User: A glycine, with no side chain to cover its backbone, lies between a helix and a strand at this site on YcfA, a putative RNA binding protein of the HicA-like family from Methanomicrobiaceae. How does the starting nanobody meet it?

Target: MPGRKPVSGETVIKILSKEYGFTVSGRSGSHVRLSKETPAGKVGTVVPLHRELKTGTLRGVLKLAKIDPDDFAQYL

Starting nanobody: QVQLVESGGGLVQPGRSLRLSCAASGYISSINVMAWYRQAPGKQRELVASITVRGYAEYADSVKGRFTISRDNGKNTVYLQMNSLKPEDTAVYYCNVNNGKYWGQGTQVTVSS

Folding the sequences together gives this model.
């Protein structure tokens, strides 16, 4: 459908940063590592810098980040 | 590239309150999360509370119900309202930005009868 915005790695990084408090902690090639400190410990994930992430890739990012996909979807 | 200036520390009696402030300057558009840590003598520094740009806050169990973190995005300032202070809250309190990336110089809080 025309007008549907693709979910890019850059968009996911922005959402994780601004809405969930992650910060970039490193980069390896086209993959960006993010982490945040919580009272229960450090949480991390890795986001590929693709202009469109496949659904399975996004699901993996959110699982490592310990984020409910339905909660994340409200910011898309 | 982010500078942090804390204020509001002091000596207070148990059961009293203090409000800490931390003003951020510099590359403030890069700030994703602001936090308060504390370090008591002989102990490891611990995360007390954090808050995101949108206002989502998290707290250490030891301060839940007594401390409230808040943020004024217009002033790029984070606050820690500390109620019902106990001697165990005695520490240097540090303002932090972005999960350990930028730190203030600290402000002493002493709770003593």

Reply: All structures and changes in binding here come from prediction, not measurement. Numbering runs sequentially along each chain, without an antibody scheme.

That glycine is target G21, and binder V33 rests against it. In CDR3, N99 hydrogen-bonds to target T23 and the backbone of G21, S35 and E37. CDR1 reaches target K18, R54 in CDR2 pairs with target E19, and framework L47 covers target E37, T38 and P39.

User: What do T52S and E58D, both in CDR2, do?

Reply: The design ranks higher, and both mutations are kept. The old residues only graze the target, whereas S52 hydrogen-bonds to the backbone of target E19 and D58 forms a salt bridge with target K36. Target K18 trades its bonds to binder S29 and N32 for contacts with V53 and R54. Shorter side chains may let CDR2 settle closer, though neither mutation can be credited alone.

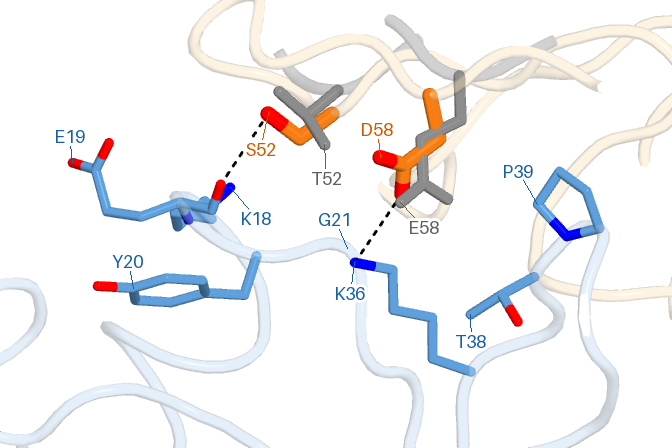
T52S and E58D near target E19 and K36, with old side chains gray, new ones orange and target residues blue. Here and below, any dashes link polar atoms that lie close in one sampled model; a bond that most other predictions lack is treated as absent in the text.

User: What about N32W in CDR1 with R54M?

Reply: That pair is predicted to diminish binding. Tryptophan lies against target S17, K18 and T23 but lacks asparagine's bond to the F22 backbone. Methionine keeps arginine's contacts except the salt bridge to target E19, and binder D58 loses its bridge too. The added nonpolar surface apparently fails to repay the polar losses.

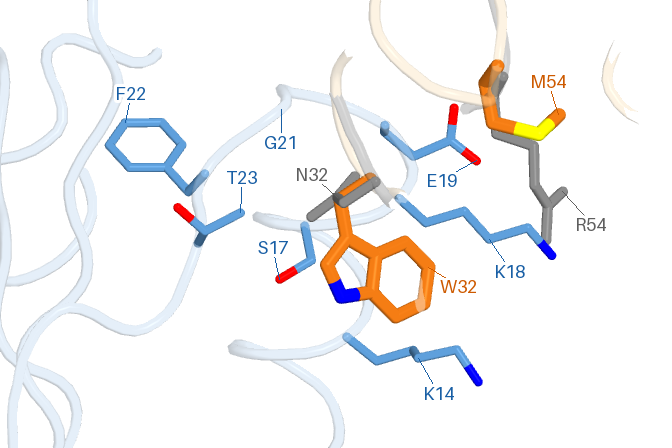
N32W and R54M beside target S17, K18, E19, F22 and T23.

User: And R54G alone?

Reply: It ranks higher and becomes the best design so far. Glycine gives up arginine's packing and its salt bridge with target E19, yet keeps the backbone bond to target K18. Binder S52 now nestles against E19, while D58 drops its bridge and joins framework A60 against target P39. A small, flexible residue may seat the loop better, outweighing the lost charge pairs.

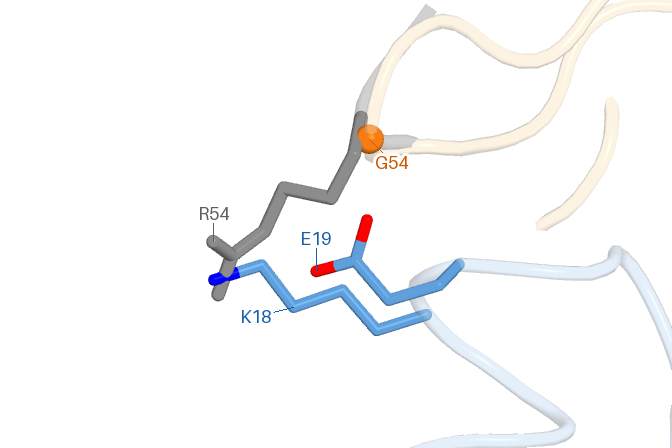
R54G next to target K18 and E19.

User: How does S52R fare with N98D in CDR3?

Reply: It ranks far lower, with no reliable bound structure. Before the change, binder S52 bonds to the backbone of target K18 and E19, and binder N98 leans on target T23. Arginine may be too large for serine's place, but this pair cannot separate that from the new charge at 98.

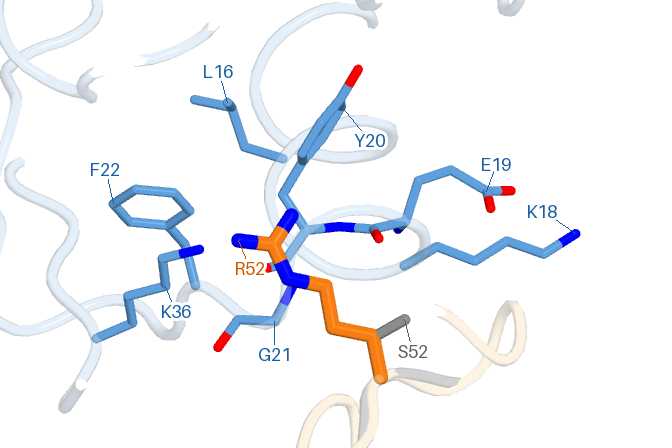
S52R laid onto the earlier pose, near target K18, E19 and Y20.

User: What happens with D58R?

Reply: This is predicted to diminish binding sharply, and the nanobody cannot be placed with confidence. The short aspartate sits against target P39. Arginine is longer and positive, so crowding or repulsion from nearby target K36 is plausible.

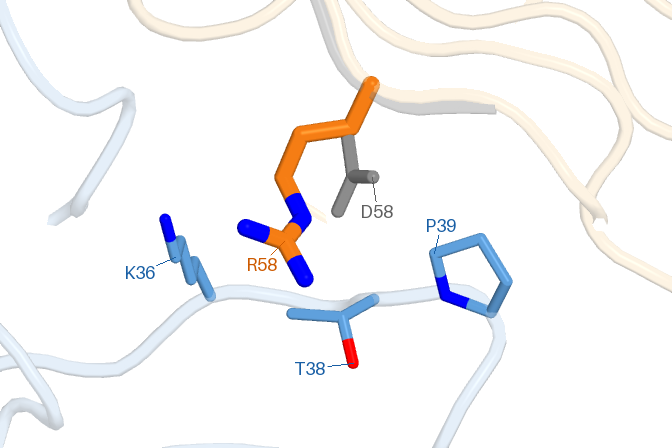
D58R superimposed on the earlier pose, beside target K36, T38 and P39.

User: And S52K together with D58P?

Reply: The design ranks far lower, and no dependable complex emerges. Lysine replaces the hydroxyl that bonds to the target's backbone, while proline replaces the aspartate against target P39 and restricts the binder's own backbone. Either could be responsible.

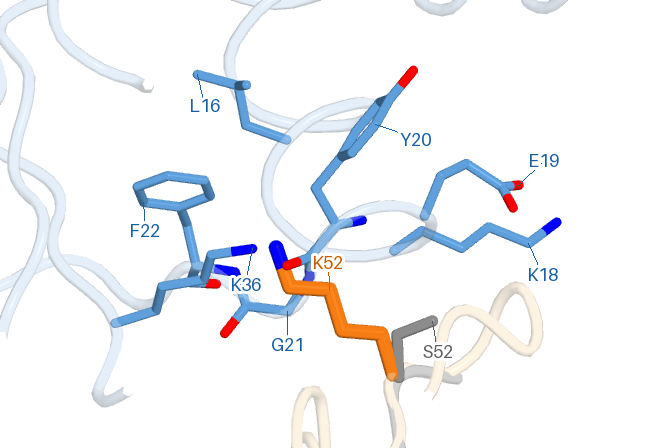
S52K overlaid on the earlier pose, by target K18, E19 and G21.

User: What about Y59R in CDR2 with N99H?

Reply: Together they are predicted to diminish binding greatly. Binder position 59 only brushes target P39 either way. Histidine keeps the bonds to the backbone of target G21 and E37 but loses those to S35 and T23, and binder V53 loses its backbone bond to target K18. The ring probably fits this polar niche less well than the amide, although Y59R may contribute.

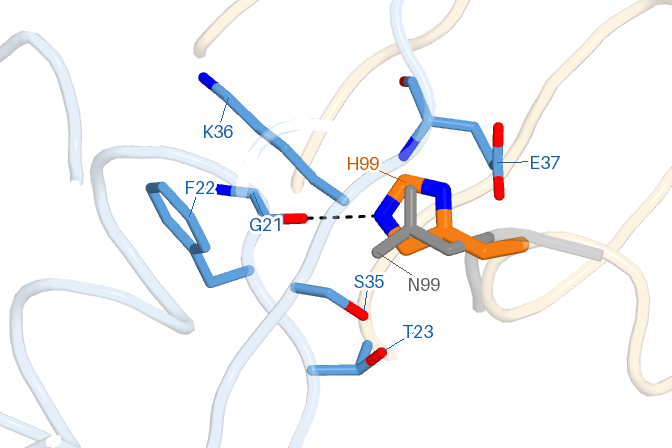
N99H among target G21, T23, S35, K36 and E37.

User: How do V53Y and Y59M, both in CDR2, compare?

Reply: They rank lower than the best design so far. Tyrosine meets target K18 as valine does, and methionine still skims target P39. Elsewhere, binder Y56 gains target Y20 and binder D58 swaps target P39 for K36, while binder N32 loses target F22 and T23. The cost may lie in these indirect changes.

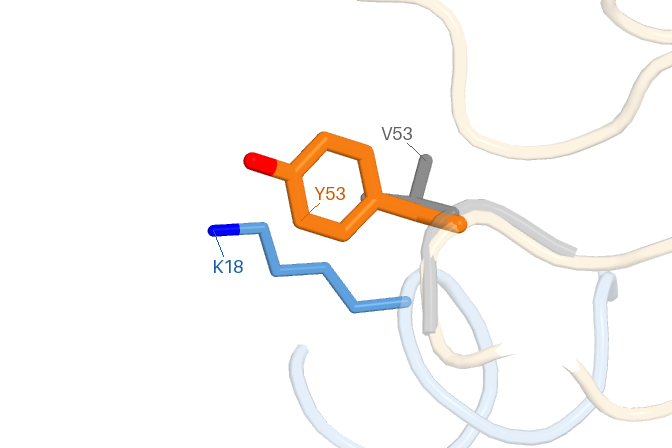
V53Y alongside target K18.

User: What does S52R do by itself?

Reply: It ranks far lower and leaves the binding geometry unresolved, so it does harm even without N98D. Serine tucks against the backbone of target K18 and E19, where there is probably no room for arginine, however attractive the glutamate's charge might seem.

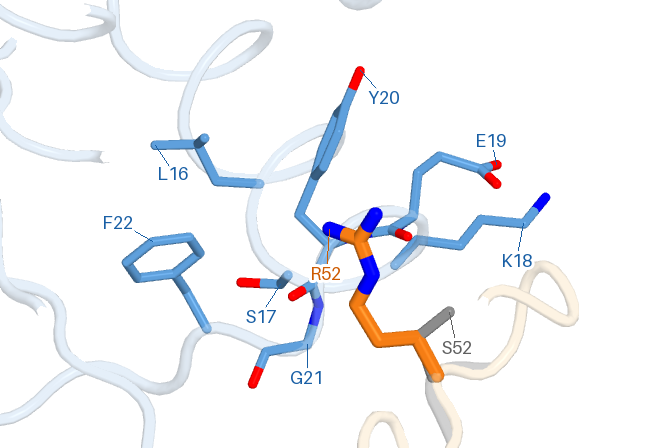
S52R placed on the earlier pose, with target residues L16 through F22.

User: What about Y56E in CDR2?

Reply: The mutation is predicted to diminish binding severely, with no trustworthy pose. Tyrosine makes only glancing contact with target E19 and K36, so lost contacts hardly explain this. A negative charge near target E19 may be repelled.

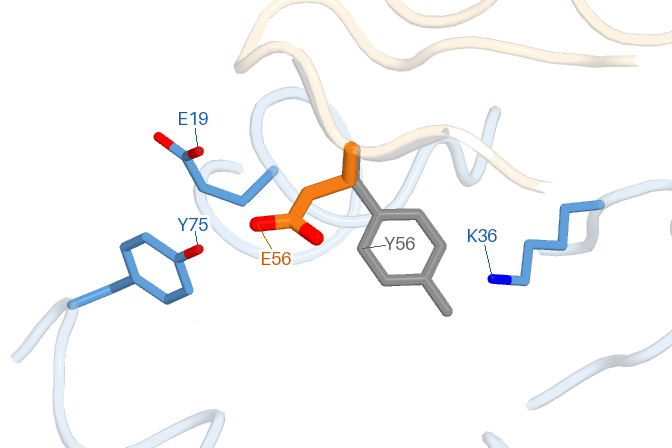
Y56E laid over the earlier pose, near target E19, K36 and Y75.

User: And S52R combined with N99D?

Reply: This design ranks far lower and has no convincing bound arrangement. Aspartate cannot donate hydrogen bonds as asparagine does, which could disrupt the network around target G21, S35 and E37. However, S52R alone has the same outcome, so the effect of N99D remains unknown.

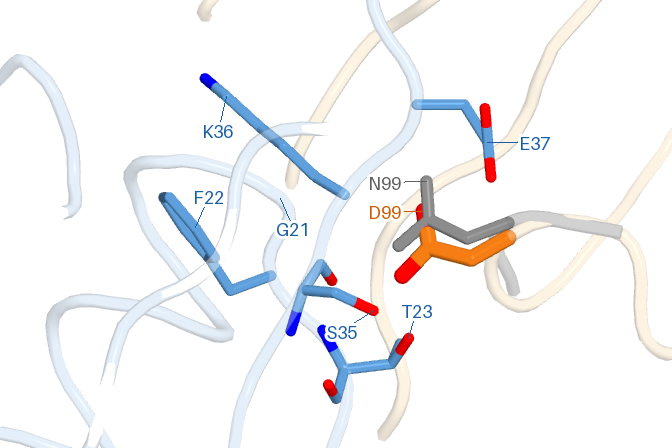
N99D set onto the earlier pose, among target G21, T23, S35 and E37.

User: What comes of N32S?

Reply: It ranks far lower. Asparagine bonds to the backbone of target F22 and touches T23, whereas serine bonds to target Y75 in a shifted pose, and binder A60 leaves target P39. The new hydrogen bond seems to belong to a poorer overall fit.

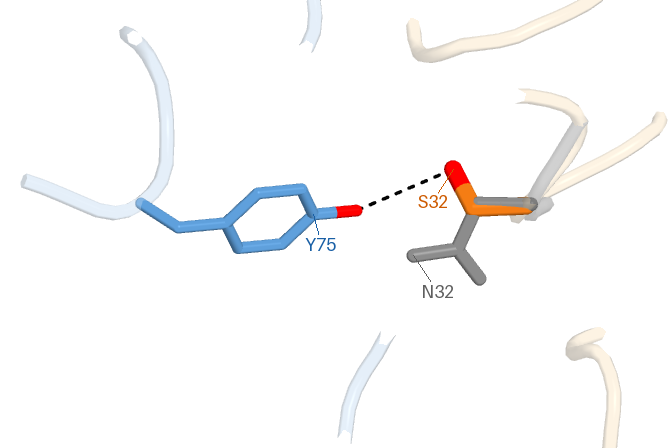
N32S and target Y75, with the old binder laid onto the new pose.

User: How about V53W with N99R?

Reply: These are predicted to diminish binding steeply, and the complex is too uncertain to read. Valine's place against target K18 and asparagine's niche between target G21 and E37 both receive much larger residues. Crowding at 99 is a reasonable suspect, but it is not isolated.

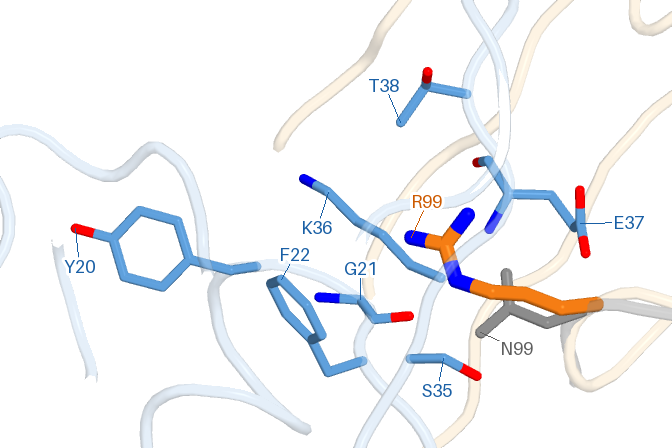
N99R superimposed on the earlier pose, near target G21, S35, K36 and E37.

User: And N32T?

Reply: It ranks about level, so N32 stays. Threonine exchanges the contacts with target F22 and T23 for one with S17, and binder Y56 gains target Y20. The F22 bond thus appears replaceable, perhaps because threonine's methyl group offers packing that serine cannot.

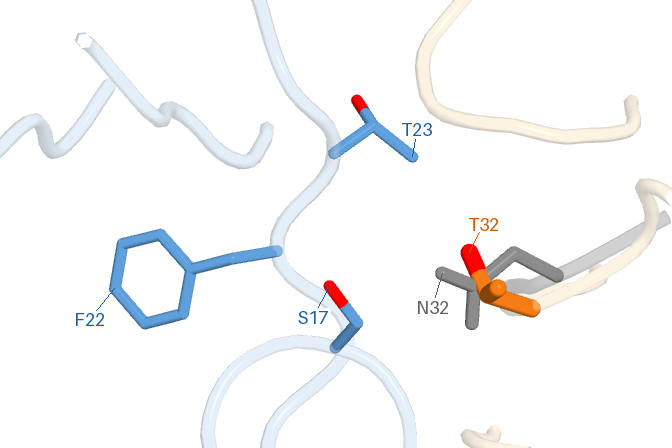
N32T beside target S17, F22 and T23.

User: What does D58Y do?

Reply: The design ranks far lower, with no credible placement on the target. Aromatic rings often stack well on proline, but the space aspartate occupies beside target P39 may be too tight. That would also fit the result for arginine.

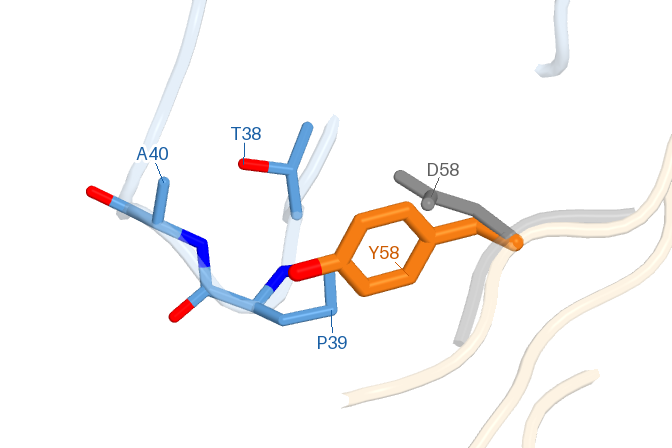
D58Y overlaid on the earlier pose, by target T38, P39 and A40.

User: What about Y56R?

Reply: It is predicted to boost binding and is carried forward. Where tyrosine scarcely reaches the target, arginine lies along target E19 and Y20, forms a salt bridge with D71 and hydrogen-bonds to Y75. A long chain with a positive tip seems to suit this acidic, aromatic patch, consistent with glutamate's opposite result.

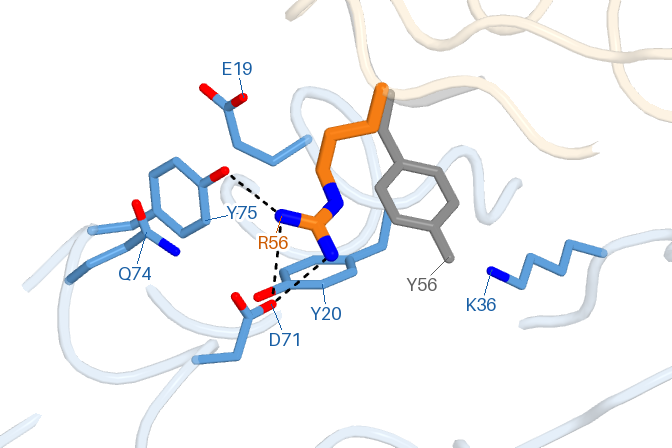
Y56R with target E19, Y20, D71 and Y75.

User: And N32E with R56Y?

Reply: That ranks far lower than the best design so far, without a reliable pose. Restoring tyrosine removes the arginine that reaches target D71 and Y75. Yet the otherwise identical design with N32 and Y56 has a well-defined complex, which implicates N32E. Glutamate may be ill suited to the target backbone at F22, being longer, charged and unable to donate a hydrogen bond.

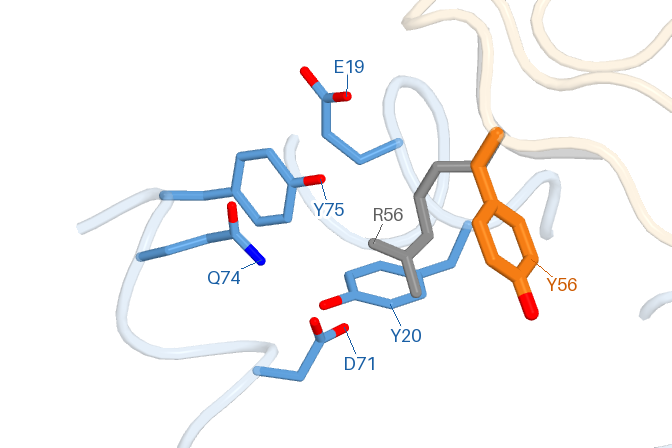
R56Y laid onto the earlier pose, near target E19, Y20, D71 and Y75.

User: How does S52D fare?

Reply: It is predicted to diminish binding heavily, and no clear bound structure results. Aspartate lacks the hydroxyl that bonds to the backbone of target K18 and E19, and it brings negative charge close to that glutamate. Given the arginine result, this position seems to need something small and neutral.

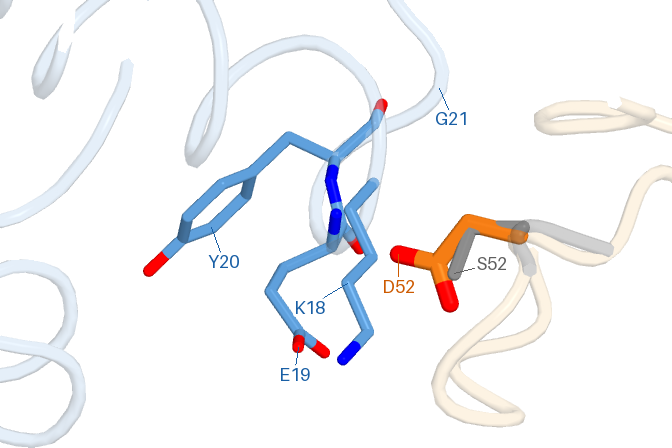
S52D placed on the earlier pose, beside target K18, E19, Y20 and G21.

User: Which design is best overall?

Reply: The one carrying T52S, R54G, Y56R and E58D, all in CDR2. It ranks far higher than the start, and its interface is predicted with confidence.

Its sequence: QVQLVESGGGLVQPGRSLRLSCAASGYISSINVMAWYRQAPGKQRELVASISVGGRADYADSVKGRFTISRDNGKNTVYLQMNSLKPEDTAVYYCNVNNGKYWGQGTQVTVSS

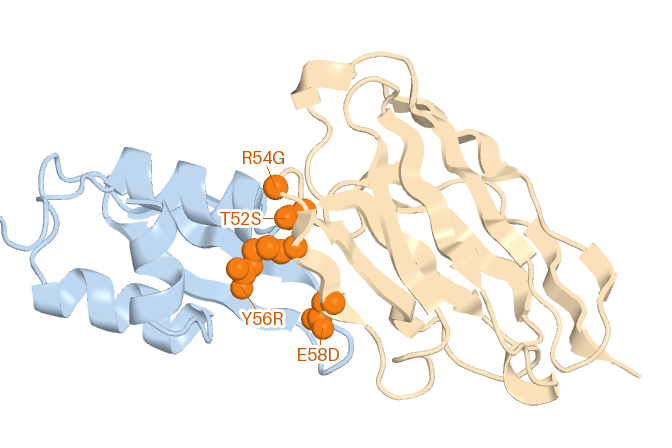
The whole final complex, with the target pale blue, the binder pale orange and side chains that differ from the start as orange spheres.

User: So what does this target want from a binder?

Reply: The predictions favor compact residues that hydrogen-bond to its exposed backbone. Binder S52, with the main chain of V53 and G54, holds the helix end at target K18 and E19. The amide of binder N99 links target G21, T23, S35 and E37, though its replacements all come with other mutations. Asparagine or threonine suits binder position 32.

Around that core, the predictions favor a long, positive arginine at binder position 56, reaching target D71 and Y75, and modestly sized L47, D58 and A60 against target P39. They disfavor charge or bulk at binder position 52, large residues at 58, glutamate at 56, and serine or glutamate at 32. They also suggest that a salt bridge is worth giving up when the loop fits more closely without it.